# Tuning a minibinder against an Enterobacterales cytoplasmic protein

The target is a cytoplasmic protein from Enterobacterales.

Target sequence: MATTAKTIGRDWTQITDGTQEAFVQIFGSADACDSPVKPGEDHPAHSFSNRELTITKGTVFWVRSSWFEVNVRVVIS

Starting minibinder: MSLKELKLILKILKESKRAVKDSMRPTLISILENASGEDKEILKSIFSGIDHSINAVFDPPISIVEEAIKEAQ

Computed backbone of the complex, before any changes:
């Protein structure tokens, strides 16, 4: 699986679809959550800063920049 | 309390939360843009704390009203 990268703003962006395990790096400050559908604006979320995560199969992972960030960079493999 | 009143209260709560965050956001971004790399990380920690505090004020009453709406339907 090739390593890819995304620049993510305030709108929830799907990072994984639950079909495979993924290694995710977040550069900057971000909100993230597990949701089977696109989260709403007020959906509960974890706060991460400059974080590396292994996302398990079955998890649909979503990321957005923190409220005070314009963009964050996310690298997925 | 009627379903209509509950939905109005929910709308007010969510719009108020959004308004507070939207009003502050340009200033916080400007502060970060003008800060040094070391100061940026400290400021991001502070701003994350502010974000959490805003959520902590608004999210409990939002949850209460959402549950009341669910039970009224």
């Amino acid at each position: 699986m090739a390593t890819t990268a995304k620049t993510i703003g305030r709108d929830w962006t799907q990072i994984t679809d639950g079909t495979q395990e993924a290694f995710v790096q977040i550069f900057g400050s971000a909100d993230a959550c597990d949701s089977p559908v696109k989260p709403g604006e007020d959906h509960p979320a974890h706060s991460f800063s400059n974080r590396e995560l292994t996302i398990t199969k079955g998890t649909v992972f979503w990321v957005r920049s923190s409220w005070f960030e314009v963009n964050v960079r996310v690298v997925i493999s | 309390m009627s379903l209509k009143e509950l939905k109005l209260i929910l709308k007010i709560l969510k719009e108020s939360k959004r308004a507070v965050k939207d009003s502050m956001r340009p200033t916080l971004i400007s502060i970060l843009e003008n800060a040094s790399g070391e100061d940026k990380e400290i400021l991001k920690s502070i701003f994350s704390g502010i974000d959490h505090s805003i959520n902590a004020v608004f999210d409990p009453p939002i949850s209460i009203v959402e549950e009341a709406i669910k039970e009224a339907q």

All structures and binding changes here are computed predictions, not measurements.

## Trial 1

Q: Does R18D give the target a stronger partner than the starting design?

A: No, a weaker one is predicted. R18, on the binder's first helix, forms a salt bridge with target E41. Aspartate gives that up and puts a negative charge near target D42, where repulsion is likely. The starting design remains the current lead.

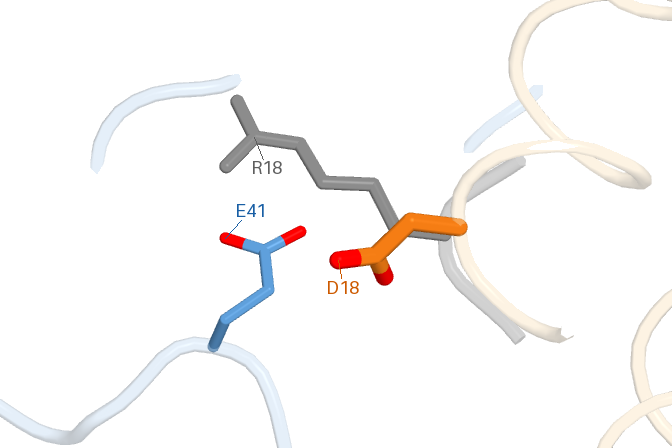
R18D beside target E41, with the old side chain in gray, the new one in orange and target residues in blue. Throughout, dashed lines are the polar contacts of just the one model drawn; the text follows the consensus of the predictions, so the two can differ.

## Trial 2

Q: Will the target be bound less tightly after K44R/F47Y?

A: No, more tightly, the prediction says. On the second helix, R44 keeps lysine's salt bridge to target E69 but not its contact with F68, while Y47 lies against F68 as phenylalanine did. Binder D51 gains a hydrogen bond to target W67, though K21 loses one and K17 loses its bridge to target D42. Neither swap can be credited alone, and both carry forward in the new lead.

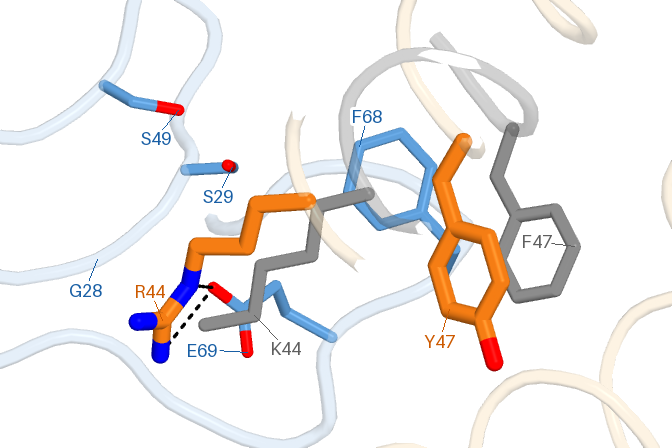
K44R/F47Y with target G28, S29, S49, F68 and E69.

## Trial 3

Q: What should we expect from E33L/Y47N?

A: Expect weaker binding. Binder E33 touches target V70, whereas leucine finds no steady partner. N47 still reaches target F68, but a small polar amide probably covers that ring less well than tyrosine does. Both swaps are dropped.

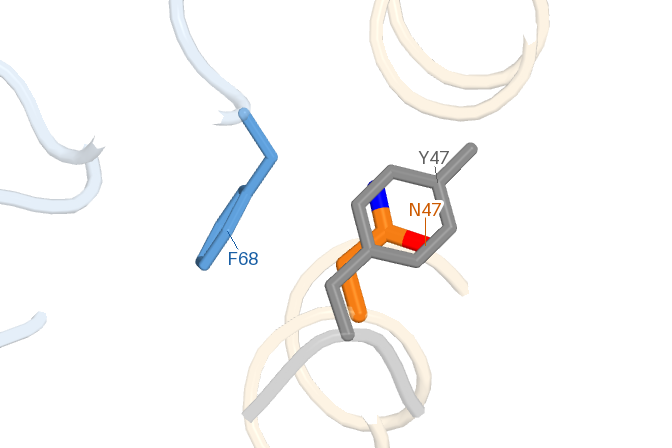
Y47N beside target F68.

## Trial 4

Q: With I29R, does the binder hold onto the target any differently?

A: Yes, it is predicted to lose hold. On the first helix, I29 rests against target F68, E69 and V70. Arginine keeps those contacts and adds hydrogen bonds to the backbone of target W67 and E69. It also brings positive charge near target R10, and binder L28 leaves F68, costs that may outweigh the new bonds.

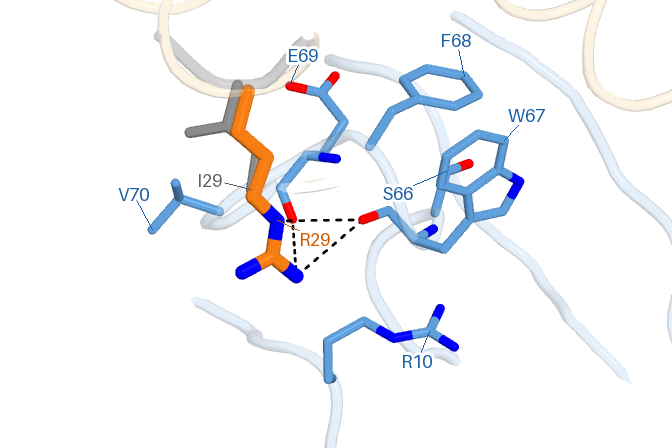
I29R with target R10 and the stretch from S66 to V70.

## Trial 5

Q: I need a binder at least as good as the current lead. Does R25N/Y47R clear that bar?

A: No, it is predicted to fall far short. In the lead, first-helix R25 lies against target W67 and hydrogen-bonds to its backbone, while Y47 meets target F68. The variant has no reliable docked arrangement, so its contacts cannot tell us which swap is responsible.

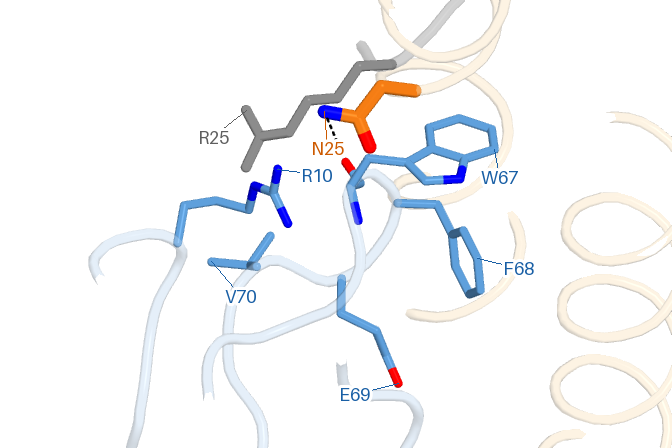
R25N with target R10, W67, F68, E69 and V70.

## Trial 6

Q: How should R18N/E33V rank against the current lead?

A: About level in predicted binding, so the lead stays. N18 only grazes target E41, and V33 hardly reaches target V70. The R18 salt bridge therefore looks dispensable, which suggests that R18D suffered more from its added negative charge than from the missing bridge.

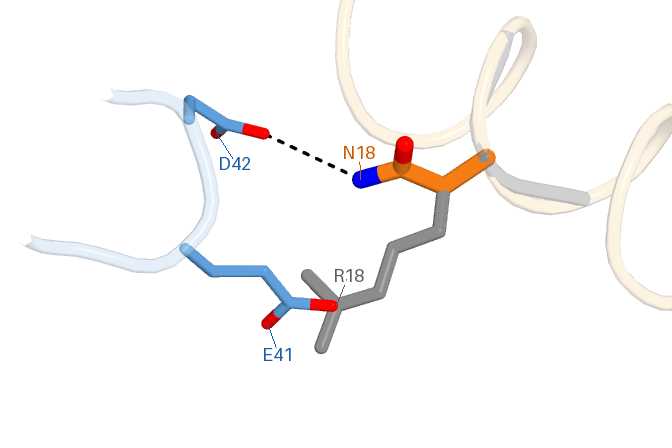
R18N near target E41 and D42.

## Trial 7

Q: Could L32Y/Y47W give the target a stronger partner?

A: No, a much weaker one is predicted. First-helix L32 sits against target E69, but tyrosine there makes no lasting contact. W47 still meets target F68, while binder L28 loses it. The larger rings may disturb the fit around F68, though their separate effects are unknown.

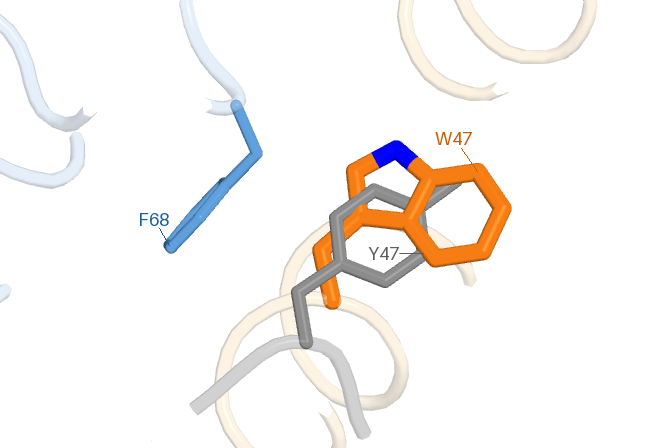
Y47W beside target F68.

## Trial 8

Q: Will the target be bound less tightly after K21R/R44A?

A: Yes, less tightly in the model. On the first helix, R21 rests on target W67 just as lysine did. Alanine at 44 cannot form the salt bridge to target E69, and binder I29 and L32 also lose touch with E69. The missing bridge is a plausible cause, although K21R may contribute.

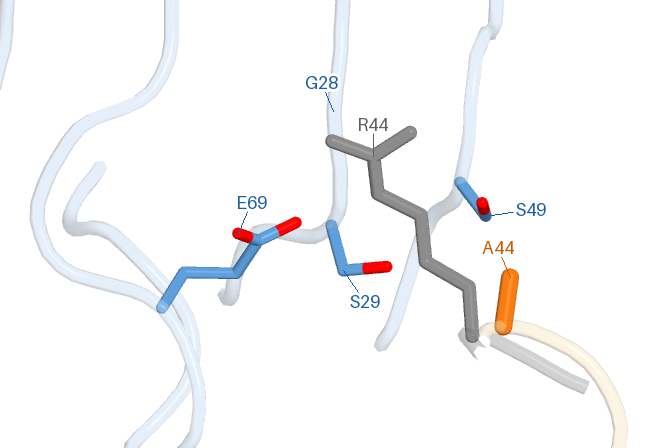
R44A with target G28, S29, S49 and E69.

## Trial 9

Q: What would you expect if L32N/D51N were applied to the binder?

A: Expect far weaker binding. N32 only brushes target E69, and binder I29 loses target F68 and E69. On the second helix, N51 preserves aspartate's hydrogen bond to target W67 and also touches F68. Replacing a greasy leucine with an amide may loosen the packing, but the lost charge at 51 could matter too.

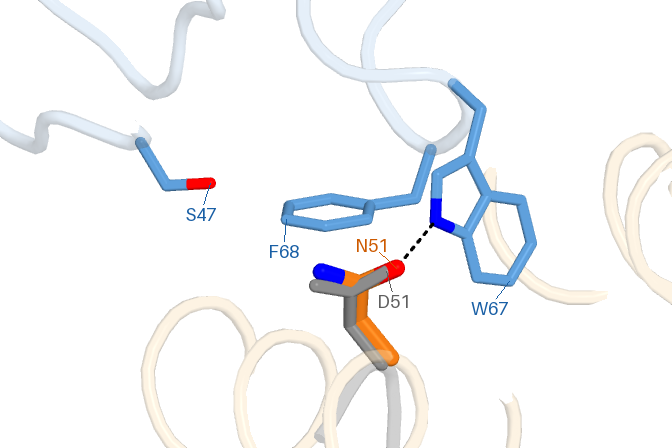
D51N with target S47, W67 and F68.

## Trial 10

Q: If we swap in K21R/R25L, does the binder's hold change?

A: Yes, it is predicted to lose much of its hold. Both original residues lie against target W67, and leucine lacks the side-chain donors that R25 uses to bond with the target backbone. No trustworthy bound structure emerges, however, so the contacts leave the cause open.

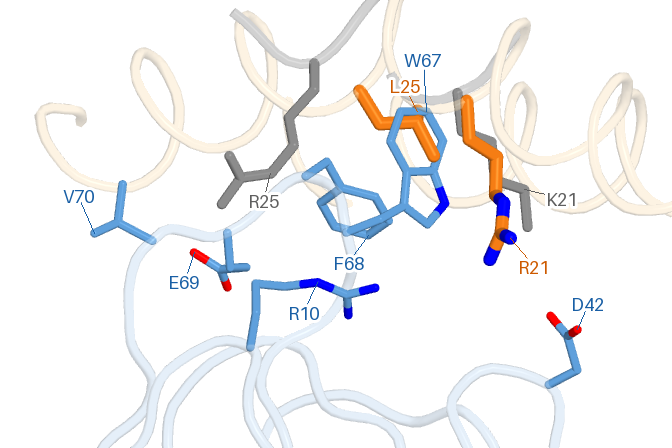
K21R/R25L laid onto the earlier design's pose, with target R10, D42, W67, F68, E69 and V70.

## Trial 11

Q: Is R25Y/E33D at least as good as the current lead?

A: No, its predicted binding falls far short. Y25 still touches target W67 and removes a positive charge near target R10, but it loses the backbone hydrogen bond. The shorter D33 slips off target V70, and binder L28 leaves target F68. A rigid ring may fit poorly at 25, though the second swap clouds that reading.

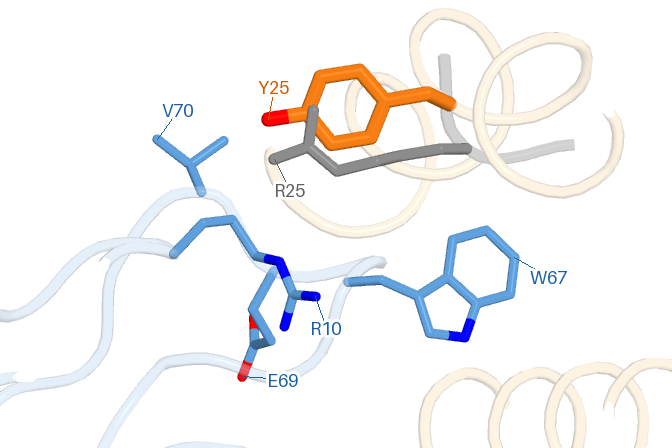
R25Y with target R10, W67, E69 and V70.

## Trial 12

Q: Where does E33I rank against the current lead?

A: Roughly level, by prediction, and it is not kept. Isoleucine makes only glancing contact with target V70, where glutamate rested against it. Together with the earlier valine variant, this suggests that the contact contributes little.

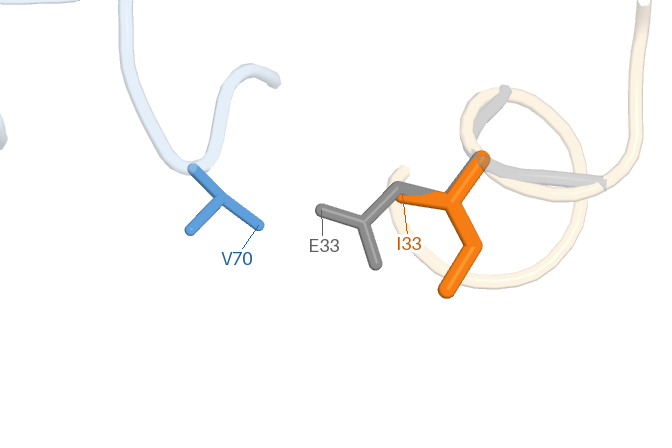
E33I beside target V70.

## Trial 13

Q: Does K21W/E33S make a stronger partner for the target?

A: No, the model gives a weaker one. W21 lies against target W67, as lysine did, while S33 has no stable contact. Binder I29 also loses target E69. Since position 33 has tolerated other changes, the bulky tryptophan is the likelier culprit, but it is not tested alone.

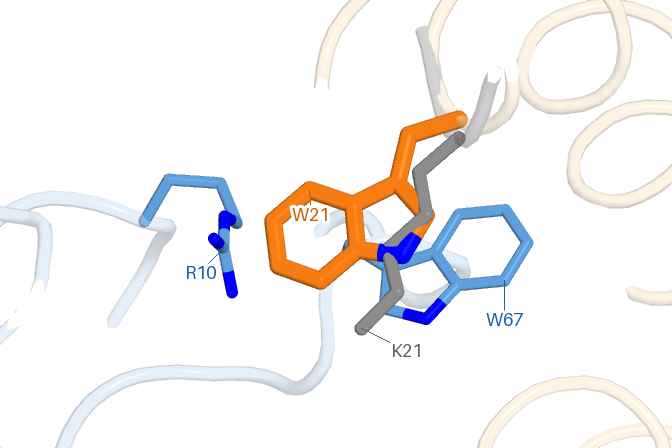
K21W with target R10 and W67.

## Trial 14

Q: Will R44E/Y47H loosen the binder's grip?

A: Yes, greatly, according to the prediction. E44 gains a hydrogen bond to target N50, but the salt bridge with target E69 becomes an encounter between two negative charges. H47 stays on target F68 with a smaller, more polar ring. Repulsion is an appealing explanation, though either swap could hurt.

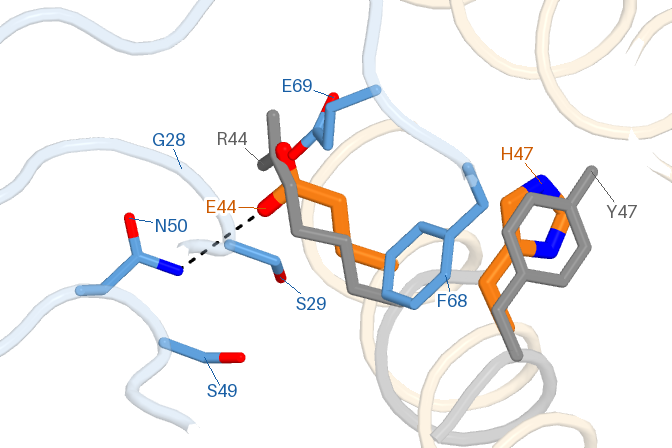
R44E/Y47H with target G28, S29, S49, N50, F68 and E69.

## Trial 15

Q: What should we expect from I29K?

A: Expect much weaker binding. Lysine touches the same target residues as isoleucine, F68, E69 and V70, and the only contact lost is binder R18's packing against target E41. That hardly explains so large a drop. With arginine also faring worse, this site probably prefers a compact hydrophobic side chain to a long, charged one.

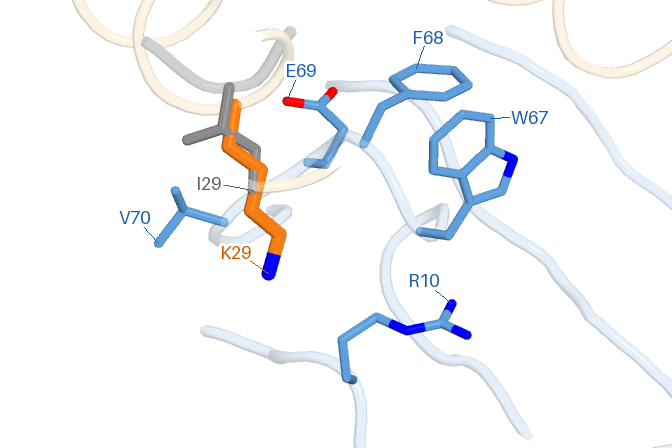
I29K with target R10, W67, F68, E69 and V70.

## Trial 16

Q: Does the binder hold on any differently with I54W?

A: Yes, its predicted hold weakens. I54, on the second helix, is one of the side chains surrounding target W67. Tryptophan makes no steady target contact, perhaps because it is too large for the space that isoleucine fills.

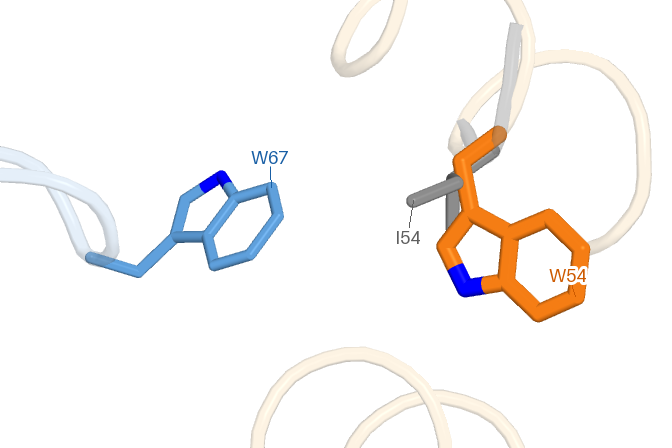
I54W beside target W67.

## Trial 17

Q: I want to at least match the current lead. Does E41T manage that?

A: Yes, it is predicted to be about equal, so the lead is unchanged. The binder's own E41, on the second helix, hydrogen-bonds to target N50. The shorter threonine loses that bond at no apparent cost, suggesting that it adds little.

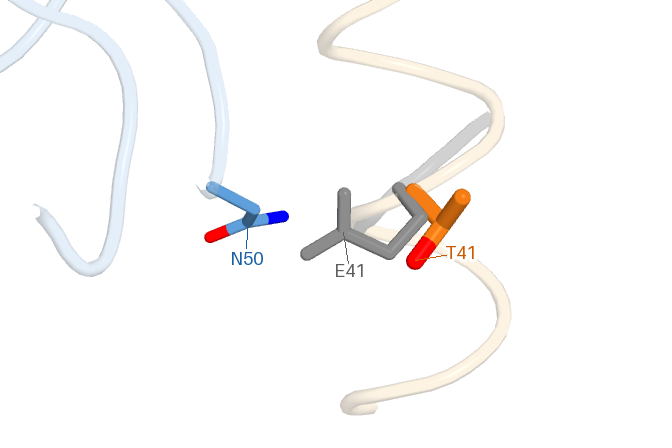
Binder E41T near target N50.

## Trial 18

Q: How should L32F rank against the current lead?

A: Below it in predicted binding. F32 scarcely meets target E69, where leucine sat against it. Binder L28 and I29 both lose target F68, and I29 loses E69 too. As in the tyrosine variant, an aromatic ring here seems to unsettle neighboring contacts.

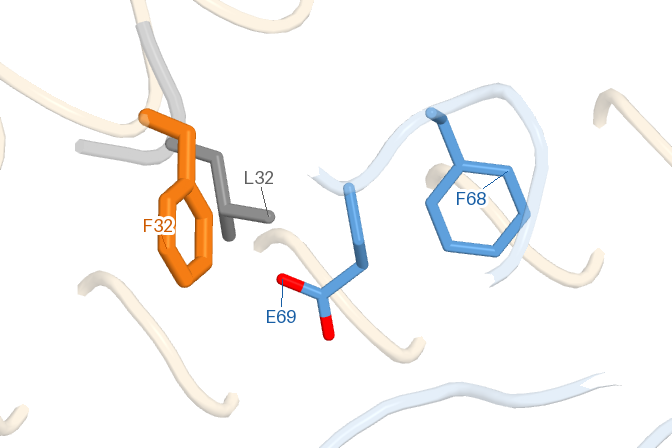
L32F with target F68 and E69.

## Trial 19

Q: Does R25A give the target a stronger partner than the current lead?

A: Yes, a stronger one is predicted, and it becomes the new lead. Alanine still touches target W67 and removes the positive charge near target R10. It gives up the backbone hydrogen bond, and binder I29 loses target E69 and V70. Charge relief may help, but the asparagine, leucine and tyrosine variants also removed that charge and fared far worse. Small size could be the difference, although each of those carried a second swap.

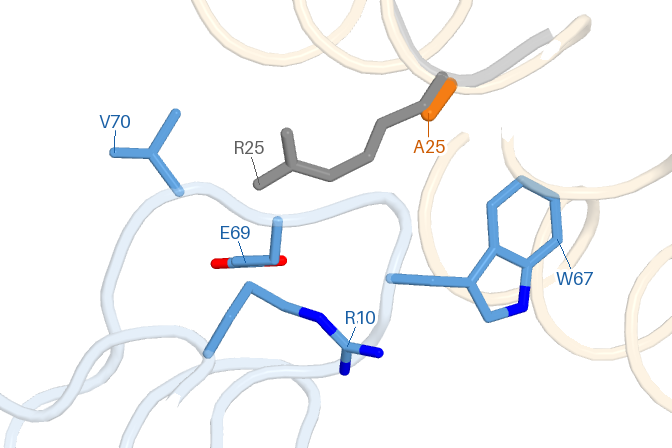
R25A with target R10, W67, E69 and V70.

## The best design

The best design carries R25A/K44R/F47Y. It is predicted to bind far better than the start, with a confidently modelled interface.

Final sequence: MSLKELKLILKILKESKRAVKDSMAPTLISILENASGEDKEILRSIYSGIDHSINAVFDPPISIVEEAIKEAQ

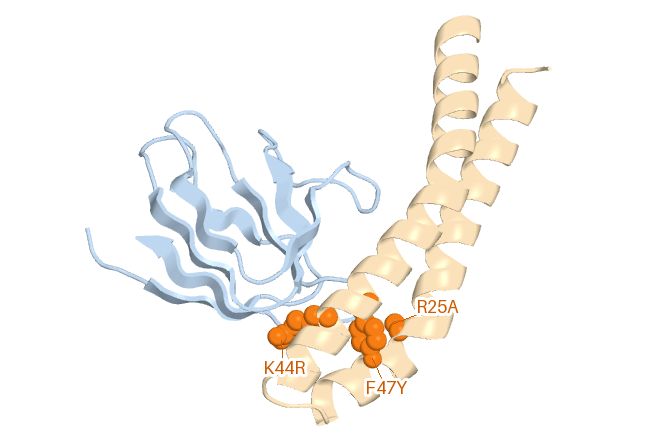
The final complex, with the target in pale blue, the binder in pale orange and side chains that differ from the start as orange spheres.

## What this target wants

The predictions favor two helices closing around the target loop that holds W67, F68 and E69. Binder K21, M24, A25, L28, I50, D51 and I54 surround W67, with D51 supplying a hydrogen bond. L28, I29 and Y47 cover F68, while L32 rests against E69 and R44 pairs with its charge.

The favored side chains are alanine at 25, medium-sized aliphatics at 29, 32 and 54, and a positive charge at 44. Lysine at 21, tyrosine at 47 and aspartate at 51 are worth keeping, though the evidence comes only from paired swaps. Binder positions 18, 33 and 41 look more forgiving.

The predictions argue against long positive side chains at 29, bulky aromatics at 32 and 54 (and possibly 21 and 25), and negative charge at 18 or 44, which lie near target D42 and E69 respectively.